# Side-chain swaps in a minibinder against profilin

A tryptophan in the first helix of profilin, a eukaryotic actin-binding protein, is the most distinctive residue of the site examined here. The site combines this N-terminal region with the C-terminal end of the chain and nearby strands and loops. The binder is an 89-residue miniprotein. All structures and binding outcomes below come from computational prediction, and none has been measured.

Target sequence: MSWQTYVDTNLVGTGTVTAAGIYDLQGNPWAYSAGFAAQVAEVAAVSGHFAAPSGLAATGATVAGVKYMFVRGEENADIYVKKGAEGVVFYRCNTCIIVGYHNDKIQPGQCSATVAKLGDFLKESGI

Starting binder sequence: MSREARELFDEIEEIYREAEESGEDITFMQFIELSRLVHRLEKLGVLDREAIILMRRLLIEFQRSGGEEVDPEKAERLRELLRRSRRRN

The predicted pose of the binder on its target:
């Protein structure tokens, strides 16, 4: 059992998240789904905006080399960015970030709910 | 001590007992559950400072190892501190 199990079972395996990963607050991966190419620097950049997520409105966020536009974010909680019908949720726990990407076949609310469910559990566990 | 706190302490002892019976160190999933239970006890205000600090050290080490390591000596010390906290409440 490992961090990879949470990614594969609780995120991607639900059918409501297309690709995902769990990263420390500096963007280093603990685990990520096969082919999810989010880079350390990309996750780190978003991590730096949790204190003031609206700062992403000026720049957007890049994930796996793709630029997304800021939609919404809550201070020290979550951030949602989109490109057309695709999007990425970033959920901040105490010591890590859950990143969930959804393609155009998944609604943003489905993805964000799945990510938040795991995130809430990890936060309750002190993570 | 509340009923919730007593139940949480009992669940923690079950984790340690299961590990003893298996002859193995606390596993990844057992540690996640232990951390959850200890954090619930911390929120209830029934843990002494030493237990809280040791749990935080264990959690940091667990994360830095990628979930691969739970130091068995610190885990046993935590058990002792949790038992002490229980007796004081």
């Amino acid at each position: 059992m490992s961090w990879q199990t949470y990614v594969d079972t609780n995120l991607v395996g639900t059918g409501t998240v297309t690709a995902a990963g769990i990263y420390d607050l500096q963007g280093n991966p603990w685990a990520y789904s096969a082919g999810f190419a989010a880079q350390v620097a990309e996750v780190a950049a978003v991590s730096g905006h949790f204190a003031a997520p609206s700062g992403l409105a000026a720049t957007g966020a890049t994930v796996a080399g793709v630029k997304y536009m800021f939609v919404r974010g809550e201070e020290n909680a979550d951030i949602y960015v989109k490109k057309g019908a695709e999007g990425v949720v970033f959920y901040r726990c105490n010591t890590c970030i859950i990143v969930g990407y959804h393609n155009d076949k998944i609604q943003p609310g489905q993805c964000s709910a799945t990510v938040a469910k795991l995130g809430d559990f990890l936060k309750e566990s002190g993570i | 001590m509340s009923r919730e706190a007593r139940e949480l302490f009992d669940e923690i002892e079950e984790i340690y007992r299961e590990a003893e019976e298996s002859g193995e160190d606390i596993t990844f999933m057992q540690f996640i559950e232990l951390s959850r239970l200890v954090h619930r006890l911390e929120k209830l205000g029934v843990l002494d400072r030493e237990a809280i600090i040791l749990m935080r050290r264990l959690l940091i080490e667990f994360q830095r190892s990628g979930g691969e390591e739970v130091d068995p000596e610190k885990a046993e010390r935590l058990r002792e501190l949790l038992r002490r906290s229980r007796r004081r409440n």

In the starting complex, binder helix 2 meets both ends of profilin: M1, S2, W3 and Y6 at one end, and F121, S125 and G126 at the other. Binder helix 3 contacts target W3, W30, T95, G126 and I127. Each swap is made on the best design so far, called the working design, and is compared with it. Swaps always refer to binder residues.

## G67E

G67E is predicted to impair binding. G67 lies in a binder loop and only grazes target W3, and with glutamate there the binder cannot be placed reliably. So light a contact explains little, although the loop may need the flexibility or small size of glycine. G67 is retained.

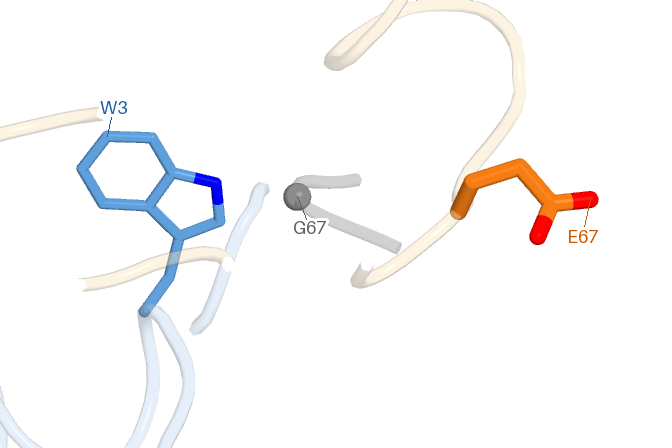
G67E laid onto the earlier design's pose near target W3, with the old residue in gray, the new side chain in orange and the target in blue. These views use one predicted model apiece and draw its polar contacts as dashes; the text counts only contacts that most of the models share.

## F28P

With F28P, predicted affinity decreases sharply. F28, in binder helix 2, rests against target M1, S2, W3 and Y6, whereas the proline design has no dependable bound arrangement. Proline removes a broad hydrophobic surface and may also distort the helix. The swap is discarded.

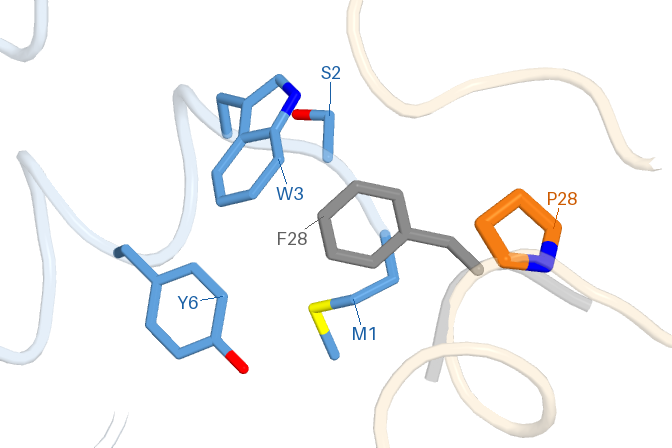
F28P laid onto the earlier design's pose, with target M1, S2, W3 and Y6.

## F28E

The F28E design is expected to be a much weaker binder. The ring that covers profilin's N-terminal residues is gone, and the position of the binder becomes uncertain. Glutamate generally suits a helix, so the likelier problem is a charged group facing the largely nonpolar side chains of target M1, W3 and Y6. F28 stays.

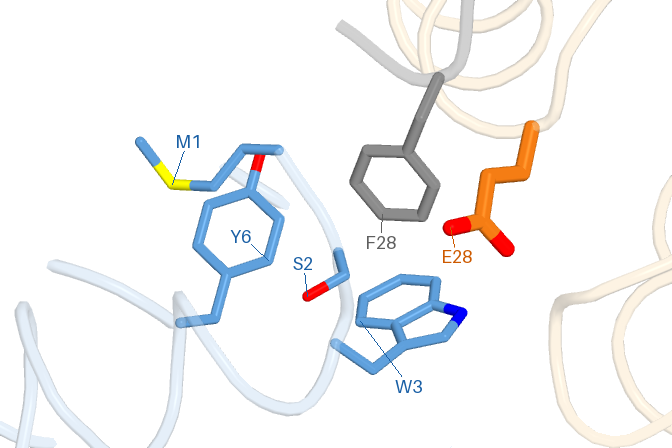
F28E beside target M1, S2, W3 and Y6.

## L59F

L59F comes out far behind in the prediction. L59, in binder helix 3, sits against target G126 and I127, the last residues of the chain. No convincing complex forms with phenylalanine. Both side chains are hydrophobic, which suggests that the larger, rigid ring does not fit here. The swap is not kept.

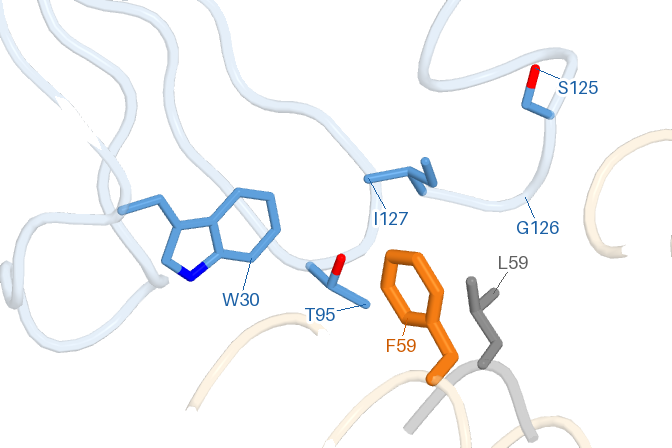
L59F with target W30, T95, S125, G126 and I127.

## L59I

Predicted affinity increases with L59I. Where leucine lies against target G126 and I127, isoleucine only brushes G126, so the contacts do not account for the gain. Its different branching may be easier to accommodate beside profilin's C-terminus. L59I enters the working design.

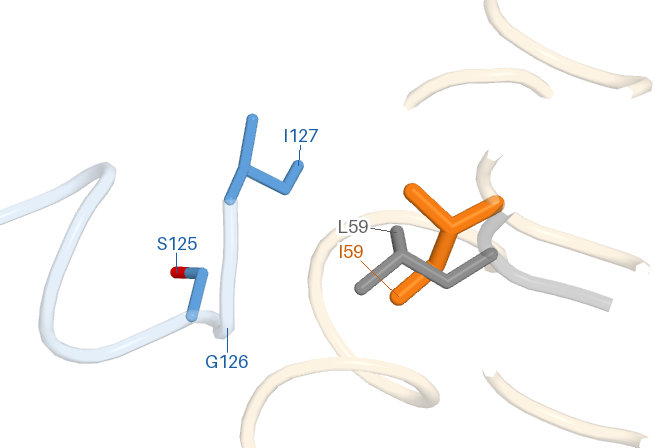
L59I next to target S125, G126 and I127.

## G66M

The modelled interaction gets much weaker with G66M. Binder loop residue G66 makes marginal contact with target W3, and the methionine design has no well-defined binding mode. A long side chain may crowd the tryptophan or disfavor a backbone turn that glycine allows. The working design keeps G66.

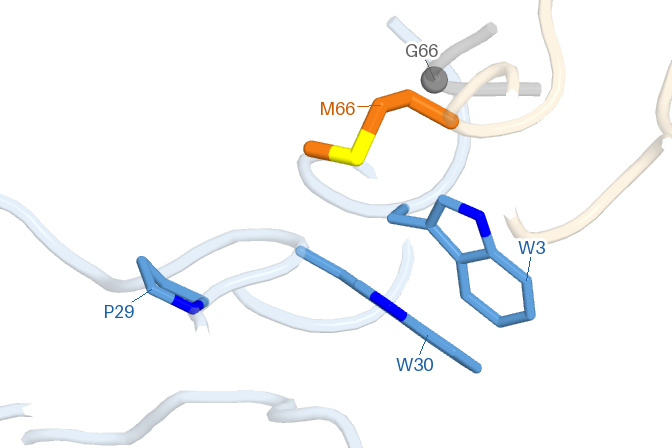
G66M near target W3, P29 and W30.

## Q63Y

Q63Y is predicted to impair binding severely. Q63, in binder helix 3, lies against target W30 and hydrogen-bonds to T95, while tyrosine leaves the docking unresolved. The bulky ring plausibly needs more room than this part of the interface offers. The swap is dropped.

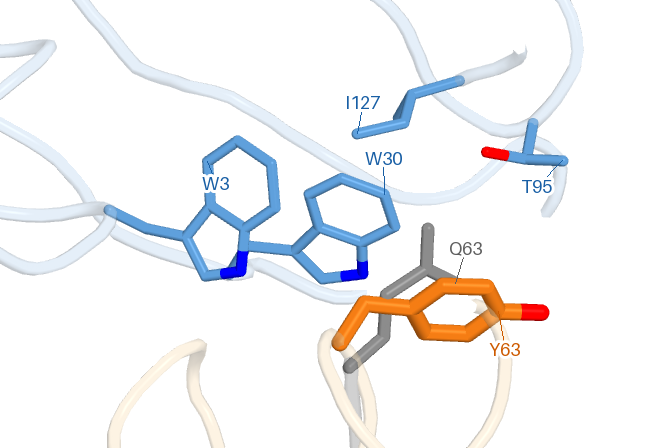
Q63Y among target W3, W30, T95 and I127.

## F28V

F28V brings a large decrease in predicted affinity. Phenylalanine spans target M1, S2, W3 and Y6, but valine yields no trustworthy complex. Hydrophobic character alone appears insufficient, as valine is probably too short to cover this patch and is also less favorable in a helix. F28 is retained.

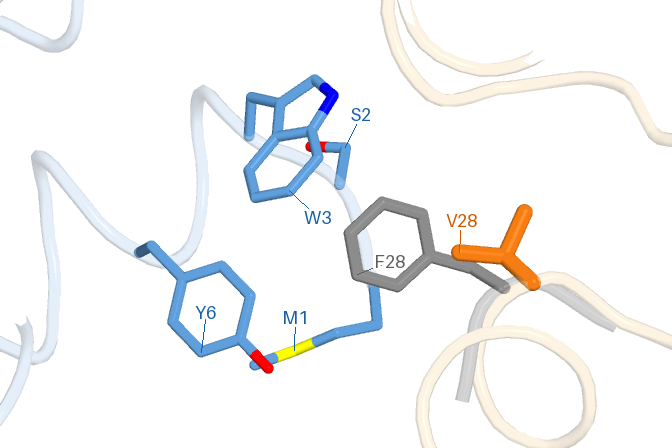
F28V superimposed on the earlier design's pose, with target M1, S2, W3 and Y6.

## S35T

The S35T design falls far behind in the prediction. S35, in binder helix 2, hydrogen-bonds to the backbone of target S125. Threonine also carries a hydroxyl, yet the binder loses its defined placement. The added methyl group may crowd the target backbone or turn the hydroxyl away from it. Serine stays.

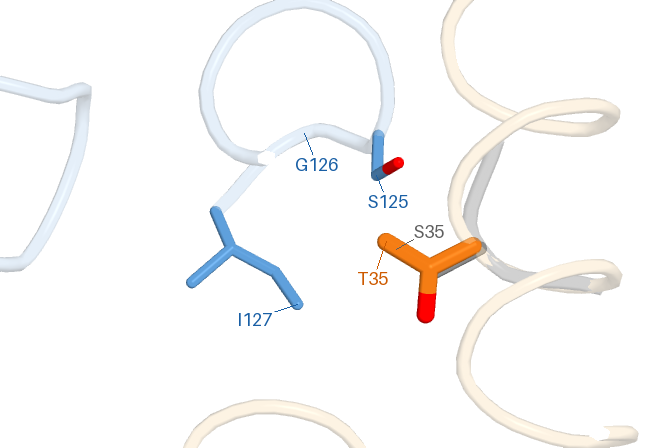
S35T laid onto the earlier design's pose beside target S125, G126 and I127.

## M29L

M29L is expected to give a weaker binder. Methionine and leucine at this helix 2 position both contact target M1, so no lost partner explains the result. The flexible, unbranched methionine may simply adapt better to the end of the target chain. M29 is kept.

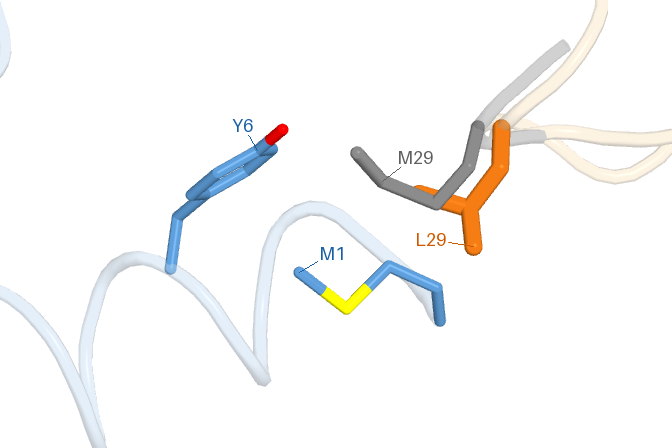
M29L with target M1 and Y6.

## R36L

With R36L, the modelled interaction weakens greatly. R36, in binder helix 2, lies along target S125, and the leucine design cannot be docked with confidence. A long, positively charged side chain may suit this polar surface, next to the acidic target E124, better than a branched hydrocarbon does. The swap is set aside.

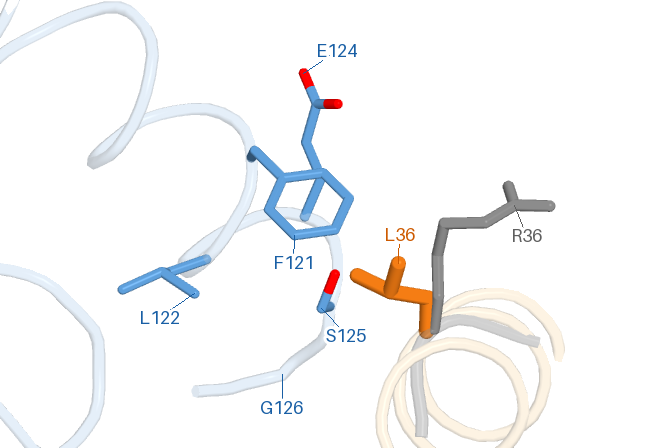
R36L superimposed on the earlier design's pose, with target F121, L122, E124, S125 and G126.

## Q63G

Q63G is predicted to improve binding substantially. The position gives up its hydrogen bond to target T95 and its close contact with W30, leaving only glancing contact with W3 and W30. The gains appear elsewhere. Binder R36 forms a backbone-to-backbone hydrogen bond with target S125, and binder R56 hydrogen-bonds to the backbone of target N94 while resting on T95.

Removing the side chain probably lets the helices settle more closely onto profilin, a reading that also fits the poor prediction for tyrosine. Q63G joins L59I in the working design.

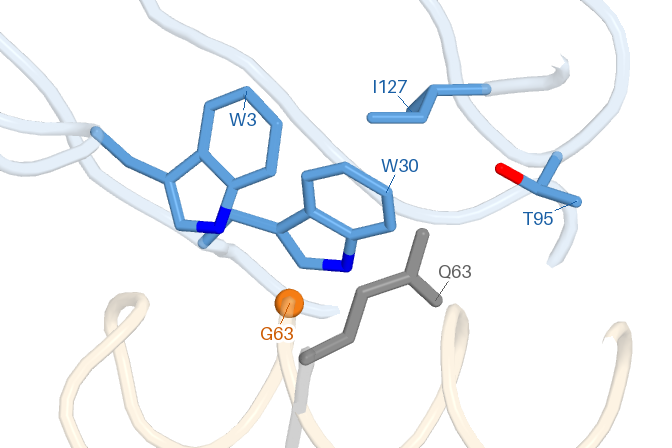
Q63G with target W3, W30, T95 and I127.

## F28L

Predicted affinity decreases with F28L. Leucine still reaches target M1, S2, W3 and Y6, and binder I32 gains contact with Y6, but binder F62 loses its contact with W3. Unlike proline, glutamate and valine, leucine preserves a defined complex, although it is tested in a different working design. The results together suggest that this patch prefers a large aromatic surface. F28 remains.

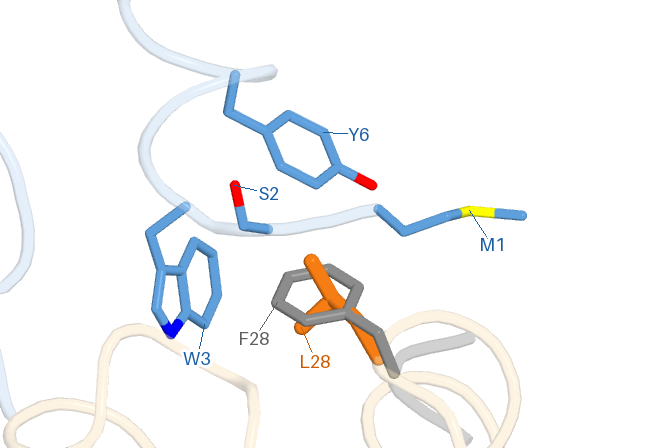
F28L against target M1, S2, W3 and Y6.

## F62N

The modelled interaction gets stronger with F62N. In binder helix 3, the nonpolar contact between phenylalanine and target W3 gives way to a hydrogen bond from asparagine to the same residue. Binder G66 also gains a backbone-to-backbone hydrogen bond with W3. The smaller, polar side chain may let the loop approach while binder F28 continues to supply hydrophobic contact. F62N is carried forward.

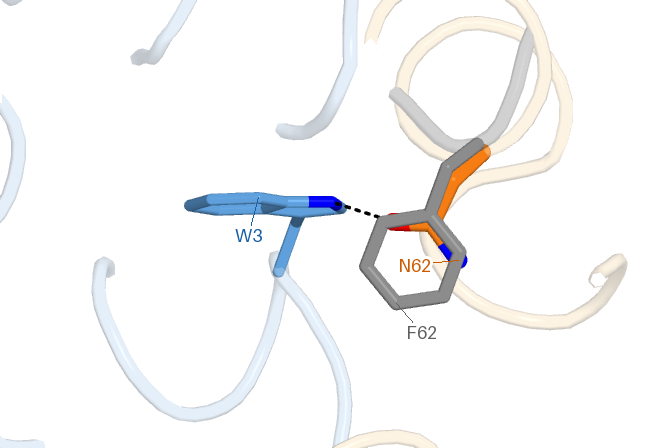
F62N beside target W3.

## R56E

R56E leaves predicted affinity about the same. Arginine at this helix 3 position hydrogen-bonds to the backbone of target N94 and lies against T95, whereas glutamate only skims T95. A salt bridge between binder K43 and target E124 also disappears. The outcome does not reflect these losses, so the contacts may contribute little. The working design keeps R56.

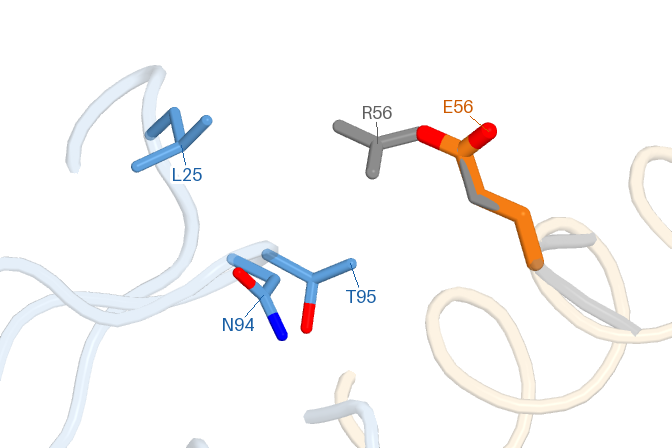
R56E near target L25, N94 and T95.

## R36K

R36K comes out roughly level in the prediction. Lysine preserves both the contact with target S125 and the backbone-to-backbone hydrogen bond to it. Set against the leucine result, this suggests that either long, basic side chain can serve. With no clear gain, R36 is retained.

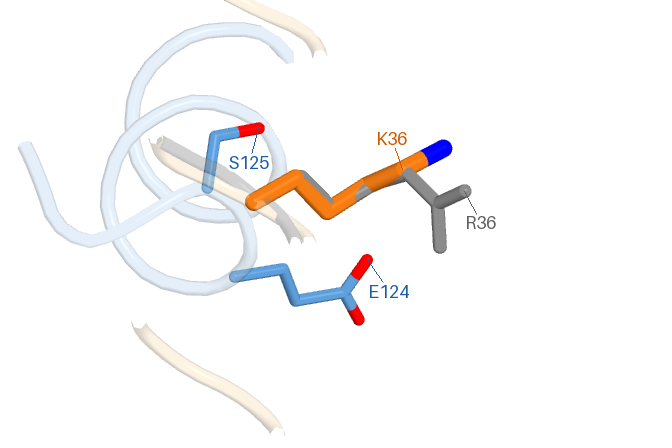
R36K alongside target E124 and S125.

## L59I, Q63G and F62N combined

The best design of the series carries L59I, Q63G and F62N, all in helix 3. It is expected to be a much stronger binder than the starting design, and its interface is predicted with confidence.

Final binder sequence: MSREARELFDEIEEIYREAEESGEDITFMQFIELSRLVHRLEKLGVLDREAIILMRRLIIENGRSGGEEVDPEKAERLRELLRRSRRRN

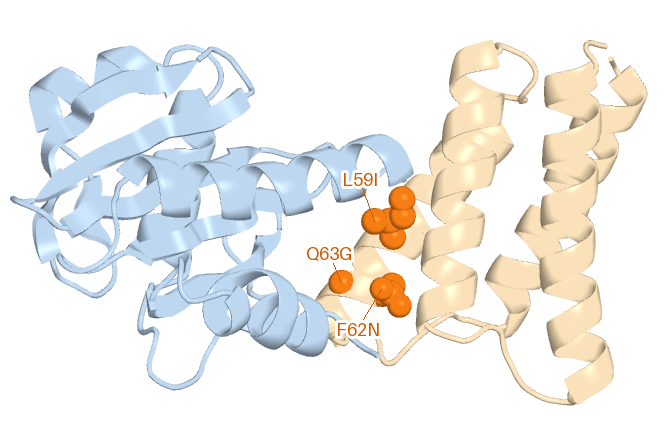
The whole final complex, with profilin in pale blue, the binder in pale orange and the side chains that differ from the start as orange spheres.

At profilin's N-terminus, the predictions favor hydrophobic cover combined with hydrogen bonds to W3. Binder F28 spans target M1, S2, W3 and Y6, and it ranks above every replacement tried. Methionine is preferred to leucine at binder position 29, and binder I32 contacts target W3 and F121. Binder N62 and the backbone of G66 supply the hydrogen bonds.

At profilin's C-terminus, the predictions favor a small hydroxyl side chain at binder position 35 and arginine or lysine at 36, both directed at target S125. Isoleucine is preferred at binder position 59, where it meets target T95 and I127 in the final complex, and glycine is preferred at 63, facing target W3 and W30. Binder H39 lies over target E124 to G126, and binder K43 and R64 form salt bridges with target E124 and D24, respectively, but these positions are not tested directly. Binder position 56 tolerates a charge reversal.

The predictions chiefly disfavor added bulk at binder positions 35, 59 and 63, larger residues in place of the loop glycines 66 and 67, leucine at 36, and loss of the aromatic ring at 28.